# Side-chain substitutions in a minibinder for a PqqD family protein

The target was a PqqD family protein from the *Bacillus cereus* group, possibly one domain of the full protein. Its binding site spanned several strands, their adjoining loops and neighboring helices.

Target sequence: MIEKYQIASHLIMRENDAALFDSSTFQIMKFNPTGFNLLLYLQKKECSFDEYREFANAQGISEEDFSSFFKKCLNQGIILLSKE

Starting sequence of the 75-residue binder: SKKPFFIKLKLDPEKYPELKKIKIILSESSEEKNKEIKEILSKPEEKPVPEGEDPDKAILDSFSEELKKLKKILQ

All structures and binding effects described here came from computational models, and none is an experimental observation.

In the starting model, binder residues 5, 7, 9 and 11 paired through backbone hydrogen bonds with target Asn32, Lys30, Ile28 and Phe26. The binder's N-terminal loop lay against the target's helices, while its own three helices covered the surface around target Ile12, Arg14, Phe21 and Phe26. Each candidate carried one or two binder substitutions and was compared with the parent, the best design up to that point.

## Binder helices 1 and 2

K38R, in helix 2, scored above the starting design and was carried forward. Both lysine and arginine packed against target Ile12, while binder Ile59 lost its contact with target Asp17. Arginine keeps the positive charge and offers more hydrogen-bond donors, but this candidate's contacts did not explain the gain.

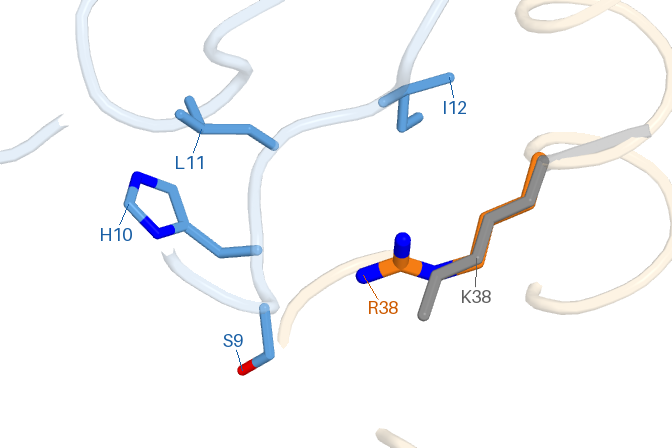
K38R beside target Ser9, His10, Leu11 and Ile12, with the old side chain in gray, the new one in orange and target residues in blue. Each close-up shows one of several predicted models, with close polar atoms joined by dashes; the text goes by what most predictions agree on, which may be fewer bonds.

With L26F in helix 1 and N34K in helix 2, predicted binding was weaker, and the pair was dropped. Binder Leu26 had only grazed the target, whereas phenylalanine packed against target Ser23 and Phe26. Position 34 made no lasting contact in either form. Binder Leu11, however, lost its packing on target Phe21 and Phe26 and its backbone bond to the latter, a possible cost that could not be assigned to either substitution.

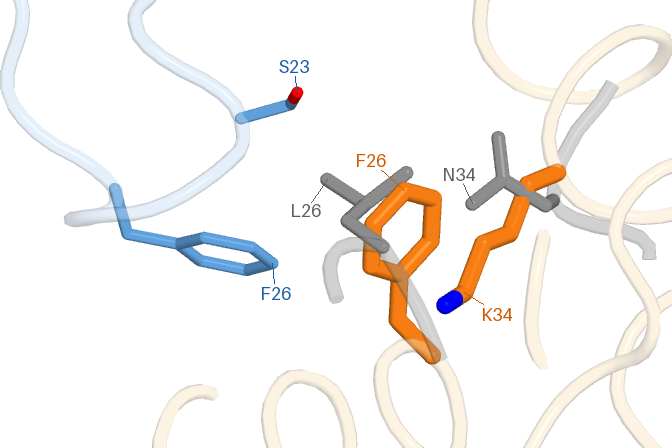
L26F and N34K with target Ser23 and Phe26, the old binder superimposed on the new pose.

L41F, in helix 2, scored far below the parent. Like leucine, phenylalanine packed on target Ile12 and Phe21 and kept a backbone hydrogen bond to target Arg14. No lost contact accounted for the drop, though a rigid ring may have fitted this hydrophobic patch less well than a smaller, branched chain.

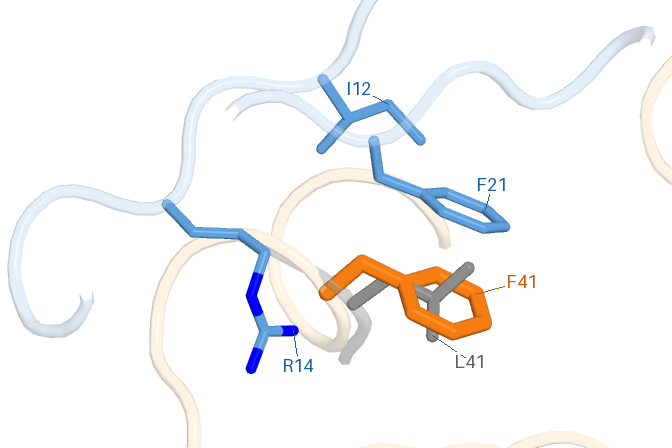
L41F with target Ile12, Arg14 and Phe21.

## The helices and loop around target Ser24 and Arg14

The candidate combining K23F in helix 1 with E66D in helix 3 underperformed in silico. Binder Lys23 had hydrogen-bonded to the backbone of target Ser24 and packed on Ser24 and Phe26. Phenylalanine, which has no side-chain donor, retained only the Ser24 packing. Binder Asp66 formed a salt bridge with target Arg14, which glutamate had scarcely reached, but the pair was not kept.

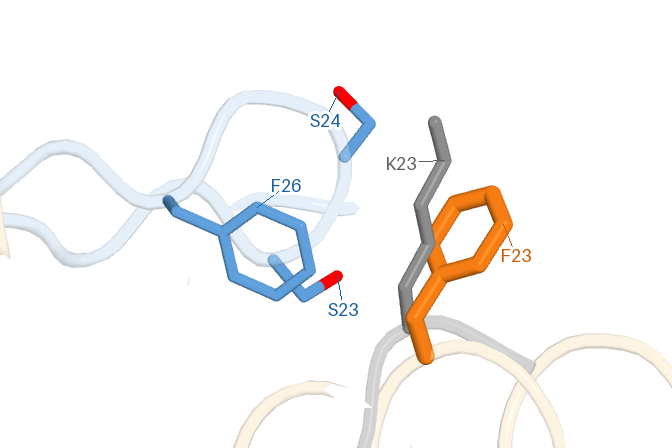
K23F with target Ser23, Ser24 and Phe26.

P44E, in the loop after helix 2, left predicted affinity about unchanged, and the parent stood. Proline had rested against target Arg14, Asn16 and Asp17, whereas glutamate touched only Asn16. The two lost contacts seemed to contribute little.

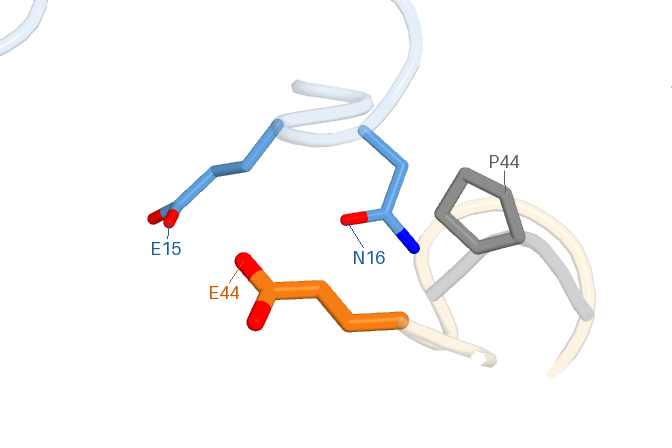
P44E with target Glu15 and Asn16, the old binder superimposed on the new pose.

## The N-terminal loop and helix 3

Predicted affinity fell sharply with P4R and F63N, and the candidate could not be placed reliably on the target. In the parent, binder Pro4 sat among target Thr34, Leu38, Ile61 and Phe69, and binder Phe63, in helix 3, covered target Arg14, Phe21 and Ile28. Putting polar side chains on two largely hydrophobic patches probably removed important packing, although their separate effects were unknown.

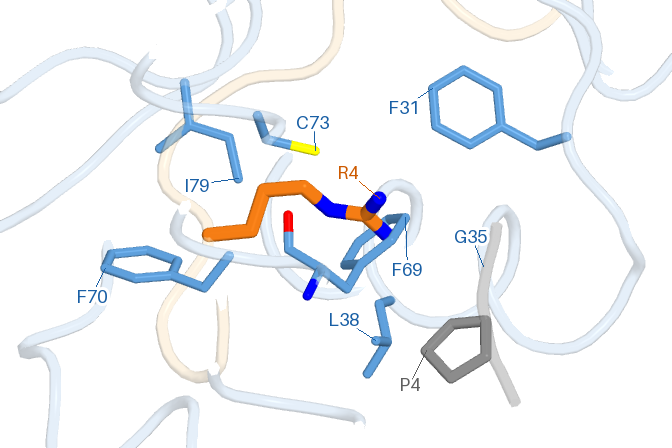
P4R near target Phe31, Gly35, Leu38 and Phe69, the variant superimposed on the earlier design's pose.

Together, L67F and L70I in helix 3 outperformed the parent in silico, and both were retained. Neither position touched the target consistently before or after. Elsewhere, binder Leu26 gained packing on target Ser23, binder Ile59 on target Asp17, and binder Ser62 a hydrogen bond to target Arg14, while binder Leu11 lost its packing on target Phe26. The pair may have acted indirectly, by adjusting how the helices sat.

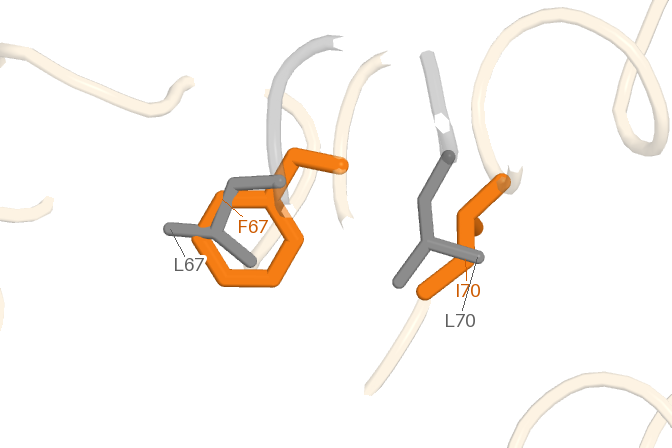
L67F and L70I, with no target residue close enough to be drawn.

P4Y scored below the new parent. Tyrosine kept proline's contacts with target Thr34 and Phe69 but exchanged Leu38 and Ile61 for Gly35 and Asp65. Next to it, binder Phe5 lost packing and one hydrogen bond with target Asn32, and binder Phe6 lost contact with target Met29. The larger residue apparently could not settle where proline had, and disturbed its neighbors.

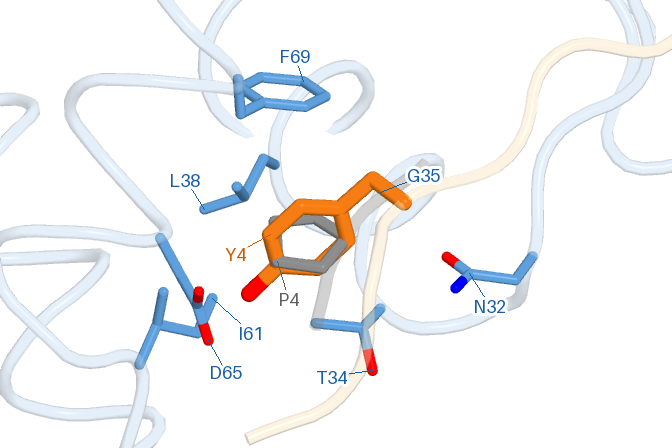
P4Y among target Asn32, Thr34, Gly35, Leu38, Ile61, Asp65 and Phe69.

K71A, in helix 3, also gave weaker predicted binding. Neither side chain engaged the target steadily. Some contacts appeared elsewhere, but binder Leu11 and Lys23 lost their hydrogen bonds to the backbone of target Phe26 and Ser24, respectively. Any effect was presumably indirect, perhaps through the loss of positive charge.

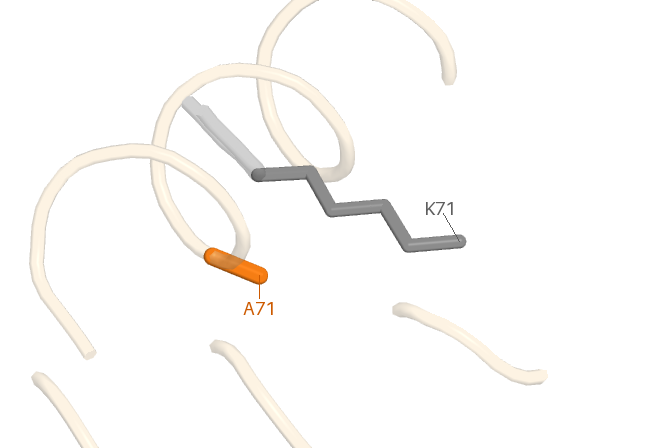
K71A, with no target residue near enough to be shown.

## The surface from target Ser9 to Phe26

On its own, L26F underperformed in silico. Binder Leu26 now packed on target Ser23, and phenylalanine only brushed Ser23 and Ile12. Since neither candidate containing this ring had improved on its parent, leucine seemed the better fit at this edge of the site.

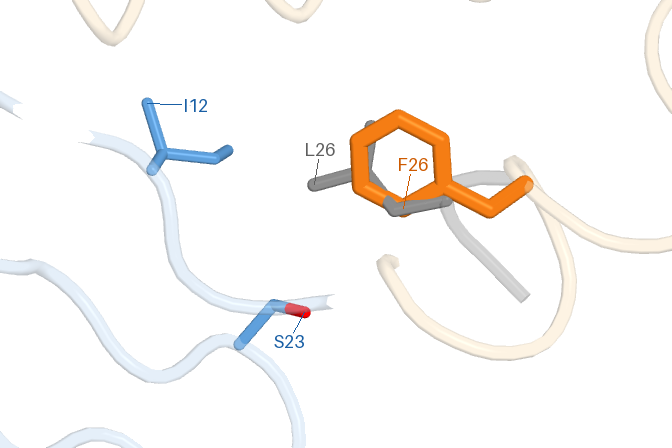
L26F with target Ile12 and Ser23.

The combination of K23R and the reversion R38K scored far below the parent. Binder Arg23 kept packing on target Phe26 but lost both of lysine's interactions with target Ser24. Binder Lys38 still touched target Ile12 but lacked the hydrogen bond that Arg38 made, in this parent, to the backbone of target Ser9. Both substitutions preserved charge, suggesting that side-chain shape and donor placement also mattered.

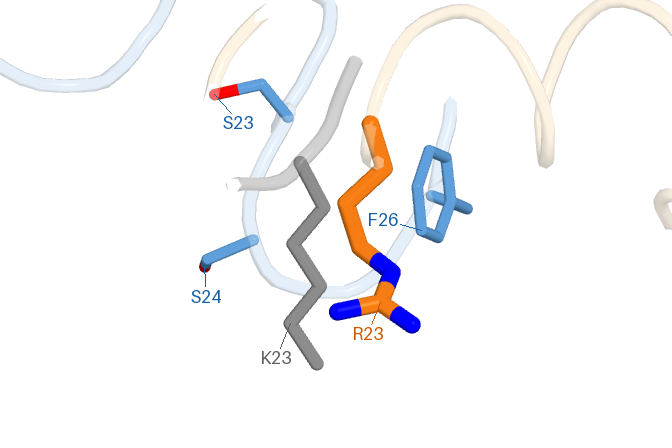
K23R with target Ser23, Ser24 and Phe26.

Predicted affinity rose with E66N, which became part of the parent. Binder Glu66 had by then formed a salt bridge with target Arg14, and asparagine replaced it with a hydrogen bond. Binder Lys8, Leu9 and Leu11 gained packing on target Gln27, Lys30 and Phe26, respectively, although Leu11 lost other contacts and binder Leu41 lost its bond to target Arg14. A neutral amide may have satisfied the arginine while removing negative charge from a binder facing an acidic target.

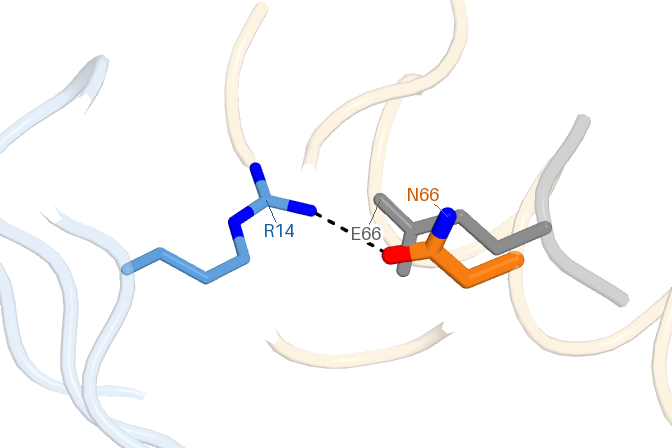
E66N with target Arg14.

K43D, in the loop after helix 2, made predicted binding much weaker. Lysine had lain at the fringe of target Arg14, and aspartate made no lasting contact. Binder Ile7, Pro13 and Lys23 each lost an interaction, while others appeared. The local contacts did not explain so large a fall, but the charge reversal may have been unfavorable near target Glu15 and Asp17.

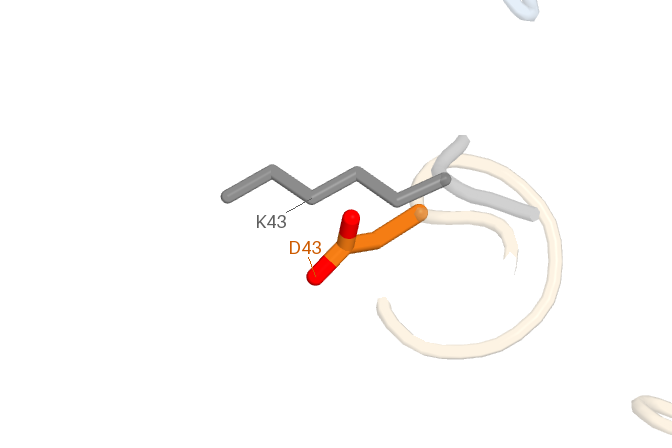
K43D, with no target residue within drawing range.

## The binder strand and its flanking contacts

L9V in the strand, paired with S42D in helix 2, scored well below the parent, a large loss. Valine kept the backbone bond to target Ile28 but, being shorter, lost leucine's packing on Ile28 and Lys30. Binder Asp42 stayed at the margin of the interface, as serine had, but approached target Glu15. Reduced packing, charge repulsion or both could have been responsible.

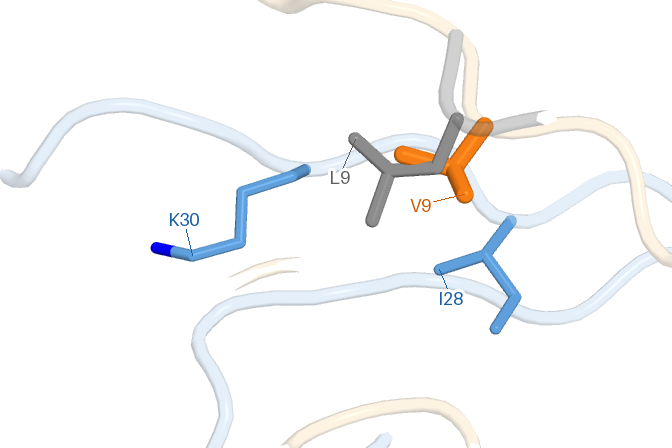
L9V with target Ile28 and Lys30.

With K3S and R38E together, predicted affinity fell steeply. Binder Ser3 kept the backbone bond to target Asn32 and hydrogen-bonded to target Asp65, against which lysine had packed. Binder Glu38 remained on target Ile12 but could not donate arginine's bond to the target Ser9 backbone. Binder Lys23 also lost its hold on target Ser24. Both substitutions made the binder more negative, and their contributions could not be separated.

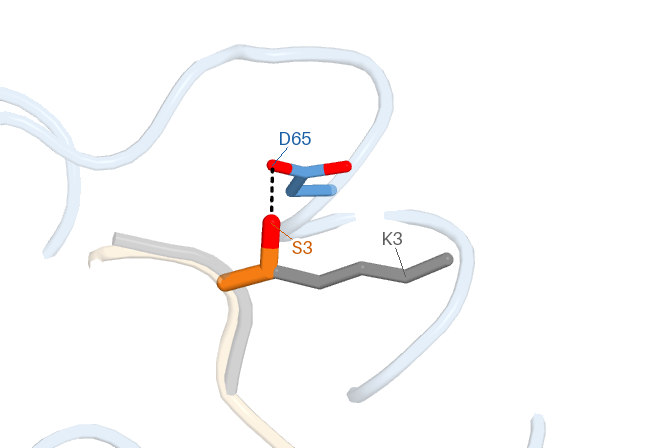
K3S with target Asp65.

I59Y, in helix 3, scored about level with the parent and was not adopted. Tyrosine kept isoleucine's packing on target Asp17 and Lys30, reached target Ile28 and added a hydrogen bond to Asp17. Binder Ile7 and Leu9 meanwhile lost packing on target Lys30 and Ile28, so the ring may simply have taken over surface they had covered.

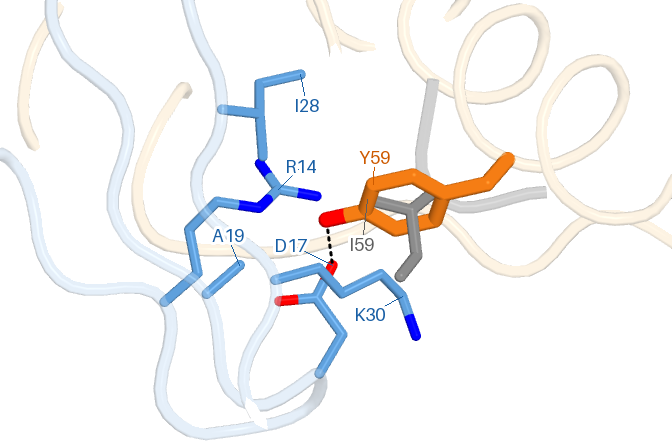
I59Y with target Arg14, Asp17, Ala19, Ile28 and Lys30.

Predicted binding was essentially the same with I7V, and isoleucine was kept. Both residues packed on target Lys30 and paired with its backbone. Both are β-branched and suit a strand, so the extra carbon appeared dispensable.

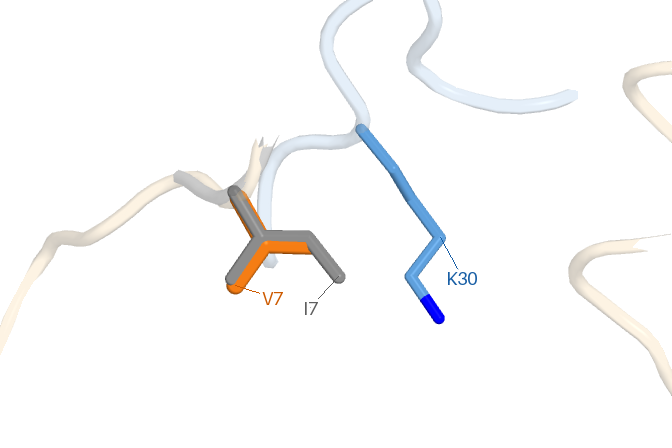
I7V with target Lys30.

## Helix 2 at target Ser9 and Ile12

R38D underperformed the parent in silico. Aspartate still packed on target Ile12 but lost the hydrogen bond to the target Ser9 backbone. As with the glutamate-containing candidate, binder Pro13 lost contact with target Phe26 and binder Lys23 with target Ser24. Every residue tried at position 38 touched Ile12, so arginine's advantage more likely lay in its charge and its reach as a donor.

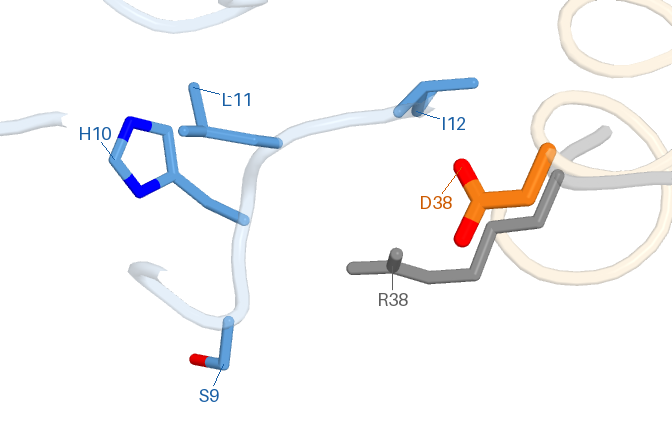
R38D with target Ser9, His10, Leu11 and Ile12.

## The complete interface

The best design carried K38R, E66N, L67F and L70I. It scored far above the starting design, and its interface was predicted with confidence. In this model, binder Phe67 also packed on target Phe21.

Final sequence: SKKPFFIKLKLDPEKYPELKKIKIILSESSEEKNKEIREILSKPEEKPVPEGEDPDKAILDSFSENFKKIKKILQ

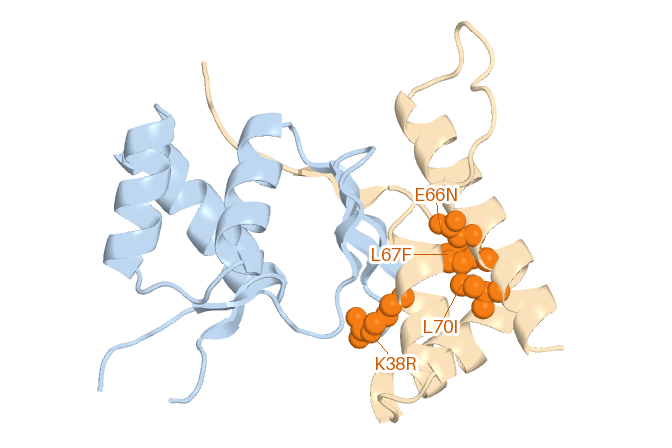
The final complex, with the target in pale blue, the binder in pale orange and side chains that differ from the start as orange spheres.

The predictions favored a binder whose residues 5, 7 and 9 paired with the backbone of target Asn32, Lys30 and Ile28. Compact Pro4 suited the patch formed by target Thr34, Leu38, Ile61 and Phe69, and leucine suited position 41 against target Ile12 and Phe21. Binder Phe6, never varied, covered target Met29, Phe31 and Ile78. Binder Leu9 and Phe63 provided packing around target Ile28, although each was changed only in a pair, as were the jointly favorable Phe67 and Ile70.

Among polar residues, the models preferred binder Arg38 near the target Ser9 backbone and neutral Asn66 at target Arg14. Paired substitutions also pointed to keeping binder Lys23 at target Ser24. Positions 7, 44 and 59 tolerated the alternatives tried. The predictions argued against bulky aromatics at binder positions 4, 26 and 41, acidic residues at 38 and 43, and removing the Lys71 side chain.